# Editing an antibody against Fe2+ transport system protein A

The target is Fe2+ transport system protein A from Rhodospirillales: MIDDCNDCCGDTKNDKTLADLKAGEQSTIICISGDDSLKRRLSSMGVVKGTQISLDRKAPLGDPRAYELMGYKLSLRQAEAKQIVIEG

The starting antibody Fv, numbered sequentially along each chain: VH: EVQLVQSGAEVKKPGDSLKISCKGSGYTFSDSYLGWVRQKPGKGLEWMGIIDVRFLRTRYSPSSLGQVSISVDKSISTAYLQWSSLKASDTAMYYCARLDFGDSIPIPETYVQYWGQGTLVTVSS VL: QSVLTQPPSVSAAPGQKVTISCSGSNSNIGLFSVSWYQQLPETAPKLLIYENSKRPSGIPDRFSGSKSGTSATLGITGLQTGDEADYYCGTFDIGTSINVFGTGTKVTVL

Here is the predicted structure of the unmutated complex.
Amino acid sequence: MIDDCNDCCGDTKNDKTLADLKAGEQSTIICISGDDSLKRRLSSMGVVKGTQISLDRKAPLGDPRAYELMGYKLSLRQAEAKQIVIEG
Amino acid sequence: EVQLVQSGAEVKKPGDSLKISCKGSGYTFSDSYLGWVRQKPGKGLEWMGIIDVRFLRTRYSPSSLGQVSISVDKSISTAYLQWSSLKASDTAMYYCARLDFGDSIPIPETYVQYWGQGTLVTVSS
Amino acid sequence: QSVLTQPPSVSAAPGQKVTISCSGSNSNIGLFSVSWYQQLPETAPKLLIYENSKRPSGIPDRFSGSKSGTSATLGITGLQTGDEADYYCGTFDIGTSINVFGTGTKVTVL
Repeated sequence: MIDDCNDCCGDTKNDKTLADLKAGEQSTIICISGDDSLKRRLSSMGVVKGTQISLDRKAPLGDPRAYELMGYKLSLRQAEAKQIVIEG
Repeated sequence: EVQLVQSGAEVKKPGDSLKISCKGSGYTFSDSYLGWVRQKPGKGLEWMGIIDVRFLRTRYSPSSLGQVSISVDKSISTAYLQWSSLKASDTAMYYCARLDFGDSIPIPETYVQYWGQGTLVTVSS
Repeated sequence: QSVLTQPPSVSAAPGQKVTISCSGSNSNIGLFSVSWYQQLPETAPKLLIYENSKRPSGIPDRFSGSKSGTSATLGITGLQTGDEADYYCGTFDIGTSINVFGTGTKVTVL
């Protein structure tokens, strides 16, 4: 059984998302608000609640943007990043 | 030139505490990923953990979680591996390593470009 | 913790070719590129190959790497006595959330 707490987003209006992360910042994923297809794909790549994540040290402005996880990078479109809620 | 210089060999007894060090030079230490790799006698290489020095965030291998601590002192560009109570099974060569990202798309991963010379830790009666 | 499996040893005469396999899964080699390390006797490991097939400066082109599916291969042509060493593959593993090494392969020059 997949733990839905990785997908558990309550009321998320005005929440900070990965799209809001700035160069030089890090955060921790709280939840993923997108549909089940997005949630499963992100989970298979380690993007789940509790994942520590930062913007790539050399990320240019644009879309998609690269994010650093501990040991690899992941490129996310802005539409995807907006659905990943992070600590504030 | 990038260098990782580790502290000298240690001979210890079970139950002793120990903190070994790895000093980085020739690059921006605070902007790096650094980790520790263990090699027990006659065995292969095994990751123990890594630290994102910029944010002081650590990730441990399952076998090392709760067994050791990884820390850094940015002011002297030095990383540490620390035990509160050594066991005979901790006898090994310990390498520090700087991890770099590749440029592969879509999912670059880290690899080790620079290795320290190793610190031999012997734990015996 | 041995999520990446390599043959324990391979051997060949000088001038010959050896290949070393590294077998992983969809949680590691299937997602991420592979690096290879040479560890000569009594020395620290050294990077041979990164991003599946790239050689750092100073590594001769007789060392080559490739990846297919969930497996990777290191090739050594023109085998020399100085190539006698242990060789390790490495990558990231989603399952353990950290980098991993293969089990290691001892190359013997006959």

All structures and binding outcomes here are computed predictions, not laboratory measurements.

## 1. What does serine do at H:57?

H:R57S is predicted to boost binding and becomes the baseline. In CDR-H2, the arginine hydrogen-bonds to target Q26 and lies against both Q26 and Q52. Serine keeps the hydrogen bond with a much shorter side chain, while H:Y33 gains one to the target's own R57. The extra reach of arginine seems dispensable. (Binder residues carry H: or L: for the heavy or light chain, and target residues have no prefix.)

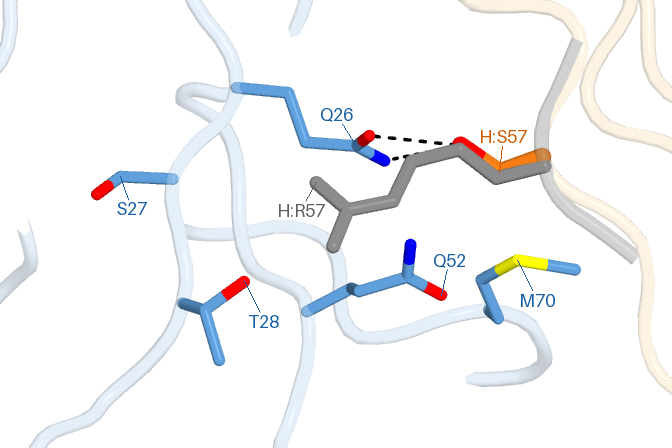
H:R57S near target Q26, Q52 and M70, with the old side chain gray, the new one orange and target residues blue. In every panel, a dashed line is a polar contact in that particular model; the text follows the consensus of the predictions, so the two can differ.

## 2. How does leucine fare in the same place?

H:S57L is predicted to diminish binding sharply, and the complex can no longer be modelled with confidence. Leucine has no polar group to take over serine's hydrogen bond to Q26, which is a likely cause. Serine stays.

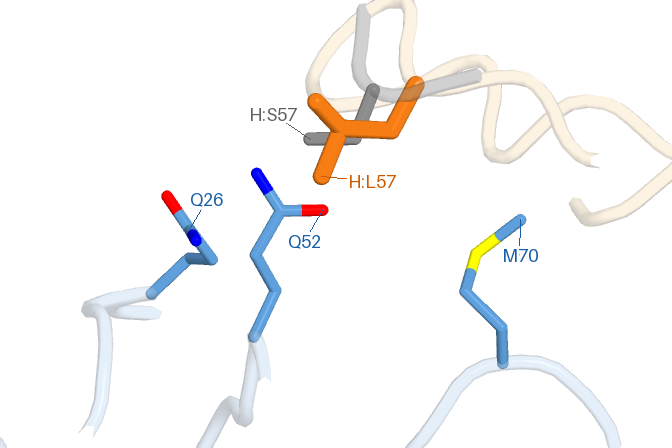
H:S57L beside target Q26, Q52 and M70.

## 3. What happens with asparagine at H:55?

A large drop in binding is predicted for H:F55N, so it is set aside. The CDR-H2 phenylalanine spreads across the target's G24, E25 and Q26 loop and reaches S54 on a strand. The variant has no reliable docking, but small, polar asparagine probably cannot cover that much surface.

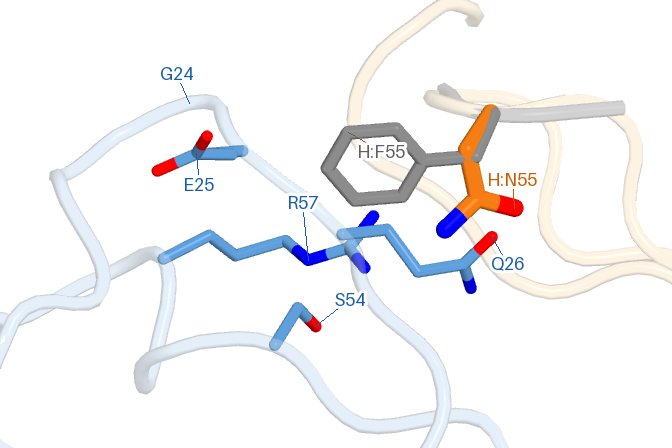
H:F55N overlaid on the baseline's pose, with target G24, E25, Q26, S54 and R57.

## 4. How does arginine compare with tyrosine at H:33?

H:Y33R is predicted to diminish binding severely and is dropped. This CDR-H1 tyrosine hydrogen-bonds to R57 and E68 while resting against R57 and M70. Arginine could in principle pair with E68, but it removes the ring and brings positive charge near R57. Either may be why no dependable pose emerges.

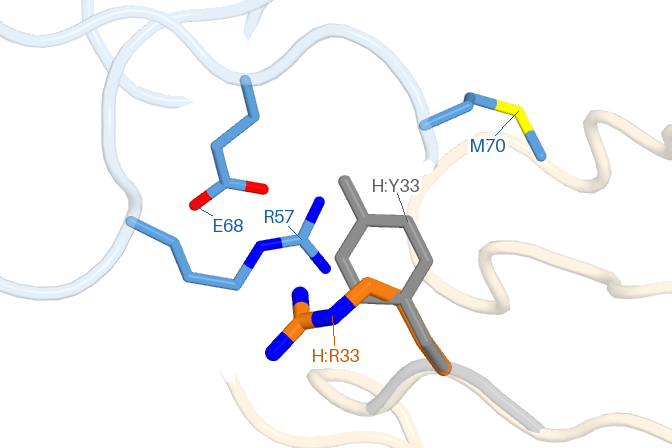
H:Y33R placed on the baseline's pose, with target R57, E68 and M70.

## 5. What about a negative charge at H:57?

With H:S57D, predicted binding falls steeply and the antibody's placement becomes uncertain. Aspartate can accept a hydrogen bond from Q26 but, unlike serine, cannot normally donate one. Its charge may also sit poorly near a loop that carries E25. The baseline keeps serine.

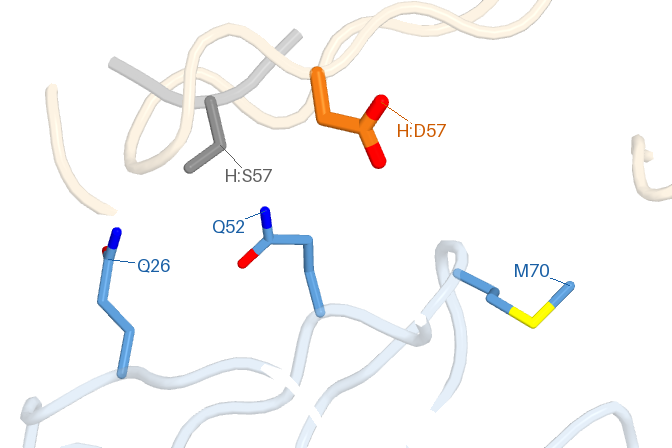
H:S57D with target Q26, Q52 and M70.

## 6. What does an added hydroxyl do at H:101?

H:F101Y is predicted to diminish binding greatly and is not kept. The CDR-H3 phenylalanine nestles against E68, Y72 and K73. Tyrosine has the same ring, so its hydroxyl may lack room or be buried without a partner. No trustworthy model of the complex is available to tell which.

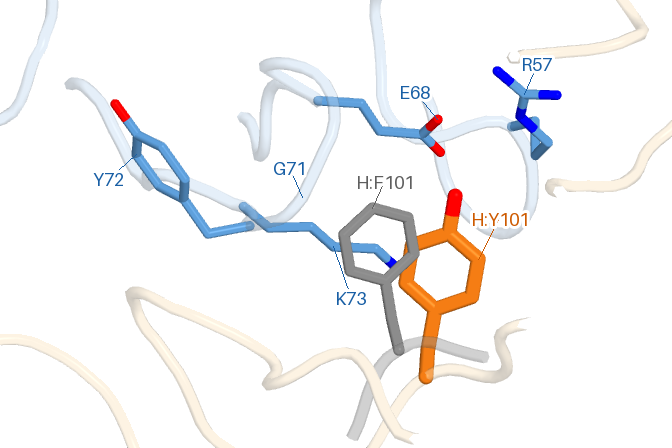
H:F101Y superimposed on the baseline's pose, with target R57, E68, G71, Y72 and K73.

## 7. How does proline affect CDR-H1?

Predicted binding is much weaker with H:S32P, which yields no convincing pose and is discarded. The serine only grazes R57, so its own contact explains little. Proline restricts the backbone and removes an amide hydrogen, and this could displace its neighbours H:D31 and H:Y33, both of which engage R57.

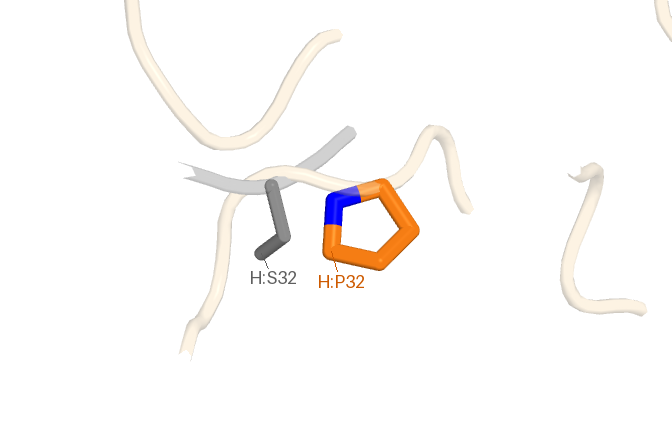
H:S32P, with no target residue close enough to be drawn.

## 8. What does valine do at L:92?

L:F92V is predicted to diminish binding, leaving the baseline unchanged. Like phenylalanine, valine at this CDR-L3 position meets G71 and Y72, and H:D52 even gains contact with M70. The contacts alone do not explain the loss, though a small branched side chain may fit against Y72 less well than a flat ring.

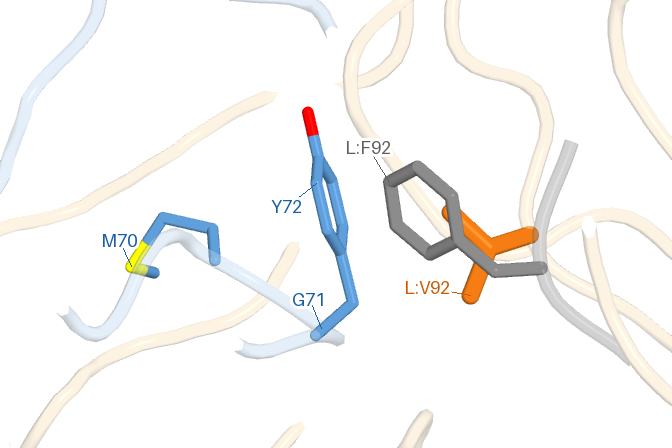
L:F92V beside target M70, G71 and Y72.

## 9. How does histidine fare at H:55?

H:F55H is predicted to diminish binding substantially, so phenylalanine remains. Histidine hydrogen-bonds to the backbone of G24 and still touches Q26, but gives up E25 and S54. Meanwhile R57 loses its salt bridge with H:D52 and both its hydrogen bond and packing with H:Y33. One new polar contact apparently cannot make up for all this.

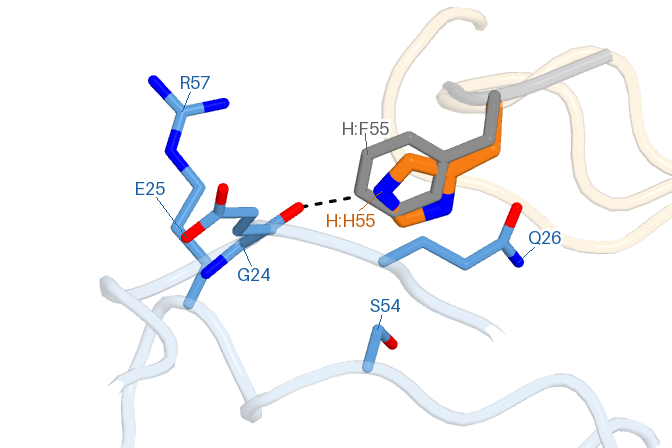
H:F55H with target G24, E25, Q26, S54 and R57.

## 10. What follows from asparagine at L:94?

A steep loss of binding is predicted for L:I94N, and the candidate is rejected. In the baseline, this CDR-L3 isoleucine leans on Y72. The variant cannot be positioned reliably, plausibly because a polar amide is a poor substitute for hydrocarbon against the tyrosine ring.

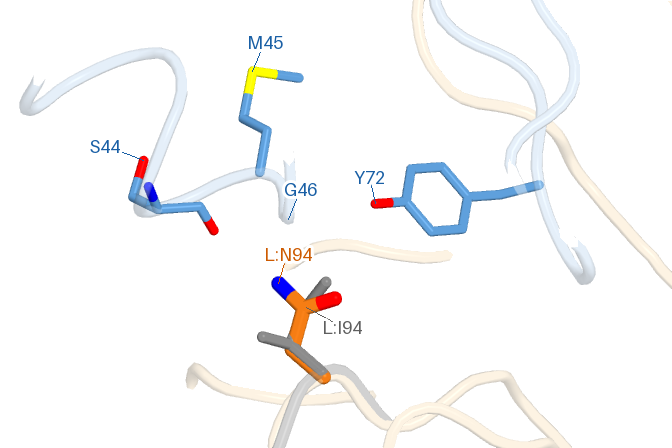
L:I94N laid onto the baseline's pose, with target S44, M45, G46 and Y72.

## 11. What does histidine do at L:92?

L:F92H is predicted to boost binding and joins H:R57S in the baseline. Histidine retains the contacts with G71 and Y72. H:D52 gains contact with M70, but it does so with valine too, so that cannot by itself account for the improvement. A flat ring with some polarity may suit this loop, where backbone groups lie beside an aromatic side chain.

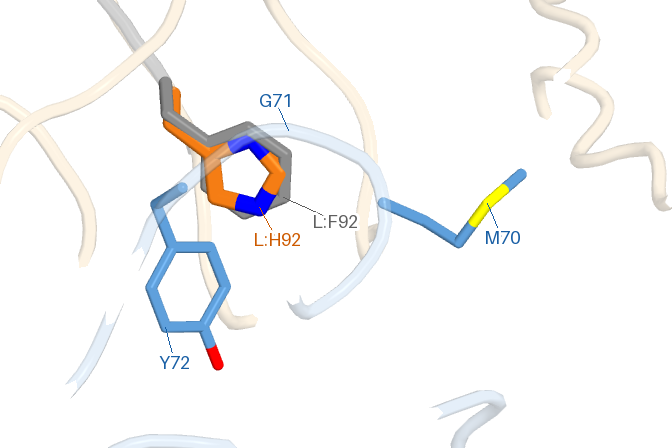
L:F92H next to target M70, G71 and Y72.

## 12. How does threonine compare with glutamate at H:109?

Predicted binding rises with H:E109T, which is carried forward. Both residues only brush G71 and Y72 from CDR-H3, so no new contact explains the gain. A small, neutral, polar side chain may help the loop settle, benefiting H:P108 and H:T110, whose backbones hydrogen-bond to K73 and G71 respectively.

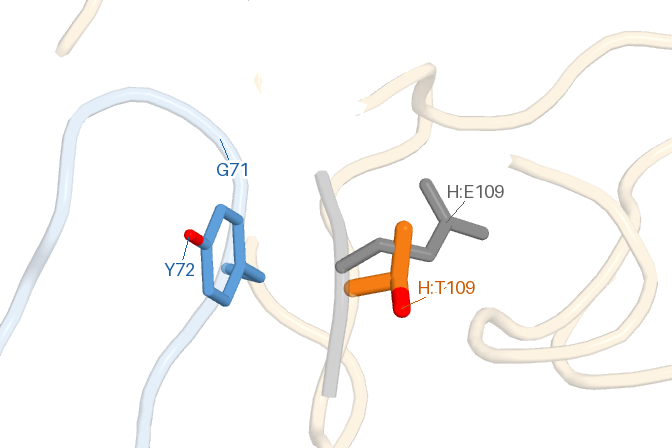
H:E109T near target G71 and Y72.

## 13. What happens with leucine at H:55?

H:F55L is predicted to diminish binding heavily and is not adopted. Of phenylalanine's four partners, leucine reaches only Q26. H:R54 picks up G24, including a hydrogen bond to its backbone, but H:Y33 loses its hold on R57. Taken with asparagine and histidine, this suggests that the site needs a broad, nonpolar ring, and that hydrophobicity alone is insufficient.

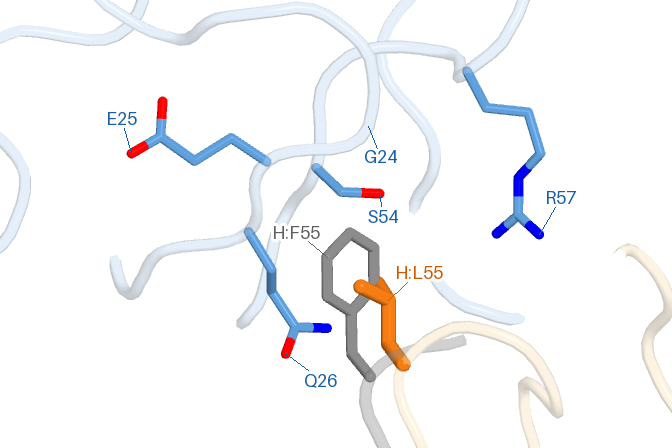
H:F55L with target G24, E25, Q26, S54 and R57.

## 14. How does threonine fare at H:57?

H:S57T is predicted to leave binding about the same, and serine is retained. Threonine preserves the hydrogen bond to Q26, and its extra methyl group makes no evident difference. This fits the idea that the bond matters more than the exact size of the side chain.

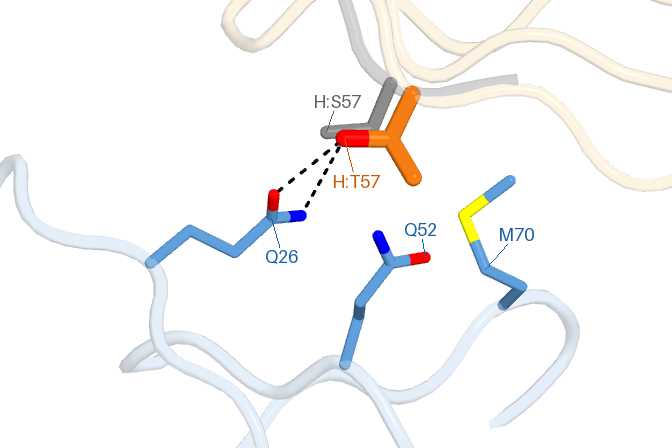
H:S57T near target Q26, Q52 and M70.

## 15. What does isoleucine do at H:109?

The edit H:T109I is predicted to diminish binding, so threonine stays. Isoleucine presses more fully against Y72, and H:F101 gains contact with G71. However, H:I107 loses L74, and H:T110 loses a hydrogen bond to the G71 backbone. The bulkier, nonpolar residue seems to gain its packing at the expense of its neighbours' fit.

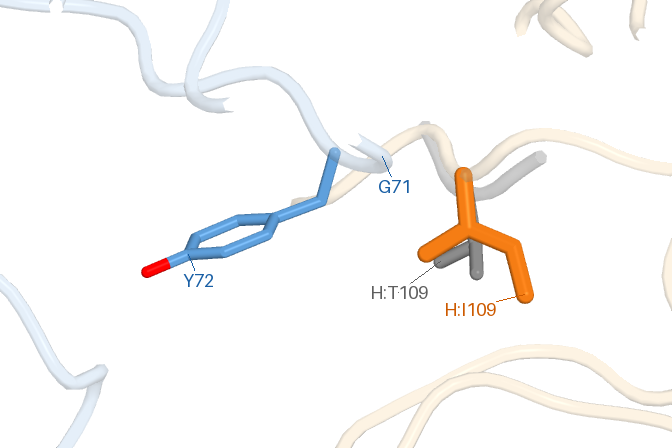
H:T109I beside target G71 and Y72.

## 16. What does a longer amide do at L:99?

Little change in binding is predicted for L:N99Q, and the baseline keeps asparagine. That CDR-L3 residue hardly reaches G71, whereas glutamine, one carbon longer, hydrogen-bonds to its backbone. The cost of shedding water and ordering a flexible side chain may cancel the benefit.

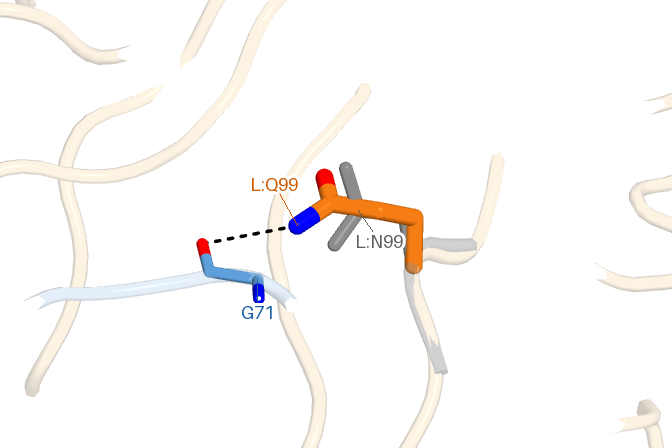
L:N99Q with target G71.

## 17. How does tyrosine compare with histidine at L:92?

L:H92Y is predicted to have little effect on binding, so histidine stays. In the current baseline, histidine lies against Y72 alone. Tyrosine covers G71 as well, but L:I94 loses Y72 and H:I107 loses L74, and these changes may offset one another. Both polar rings appear to suit the position.

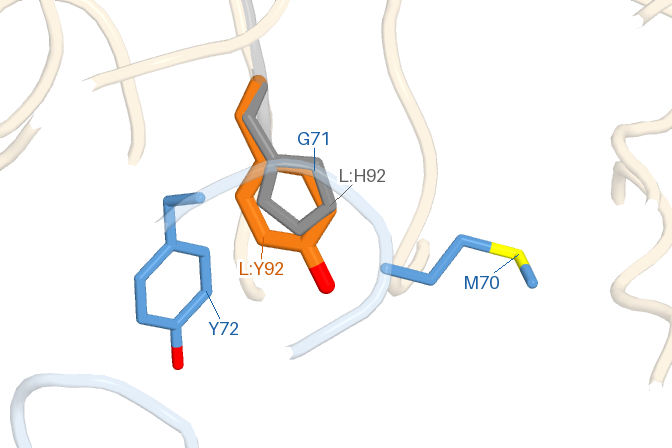
L:H92Y near target M70, G71 and Y72.

## 18. What happens when arginine returns to H:57?

With H:S57R, predicted binding is essentially unchanged, and serine is kept. Arginine hydrogen-bonds to Q26 and the backbone of S27, and rests against Q26 and Q52, yet the extra contacts bring no clear gain. Serine's earlier advantage is not seen now that L:92 and H:109 have changed, so it may depend on context.

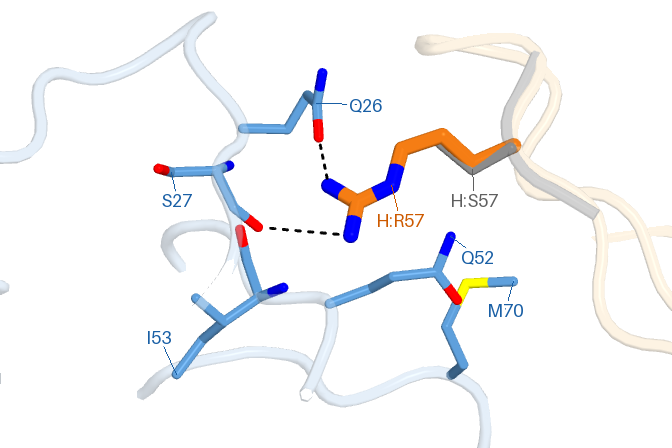
H:S57R with target Q26, S27, Q52, I53 and M70.

## Which design comes out on top?

The best design carries H:R57S + H:E109T + L:F92H. It is predicted to bind far better than the starting antibody, and its interface is modelled with confidence.

Its sequences are: VH: EVQLVQSGAEVKKPGDSLKISCKGSGYTFSDSYLGWVRQKPGKGLEWMGIIDVRFLSTRYSPSSLGQVSISVDKSISTAYLQWSSLKASDTAMYYCARLDFGDSIPIPTTYVQYWGQGTLVTVSS VL: QSVLTQPPSVSAAPGQKVTISCSGSNSNIGLFSVSWYQQLPETAPKLLIYENSKRPSGIPDRFSGSKSGTSATLGITGLQTGDEADYYCGTHDIGTSINVFGTGTKVTVL

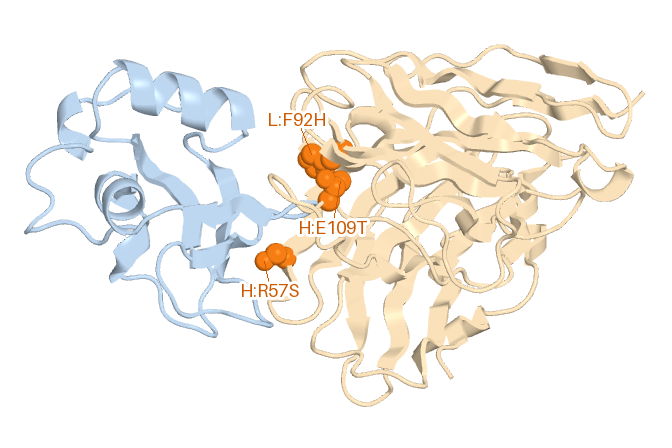
The whole final complex, with the target pale blue, the binder pale orange and side chains that differ from the start as orange spheres.

## What does this target want from a binder?

Around the target's M70 to K73 stretch, the predictions favor close packing and backbone pairing. H:F101, H:I107, L:F32, L:H92 and L:I94 gather around Y72, while H:P108 and H:T110 bond to the target's backbone. Phenylalanine is preferred at H:101, isoleucine at L:94, a polar ring at L:92 and a small, neutral, polar residue at H:109.

At R57 and E68, they favor tyrosine at H:33, which bonds to both, with H:D52 supplying a salt bridge to R57. The G24 to Q26 loop calls for phenylalanine at H:55 and a side chain at H:57 that can hydrogen-bond to Q26, as serine, threonine and arginine do.

The predictions argue against every tested replacement of H:Y33, H:F55, H:F101 and L:I94. They also disfavor proline at H:32, leucine or aspartate at H:57, valine at L:92 and isoleucine at H:109. An added contact does not guarantee better predicted binding, especially when neighbouring residues lose theirs.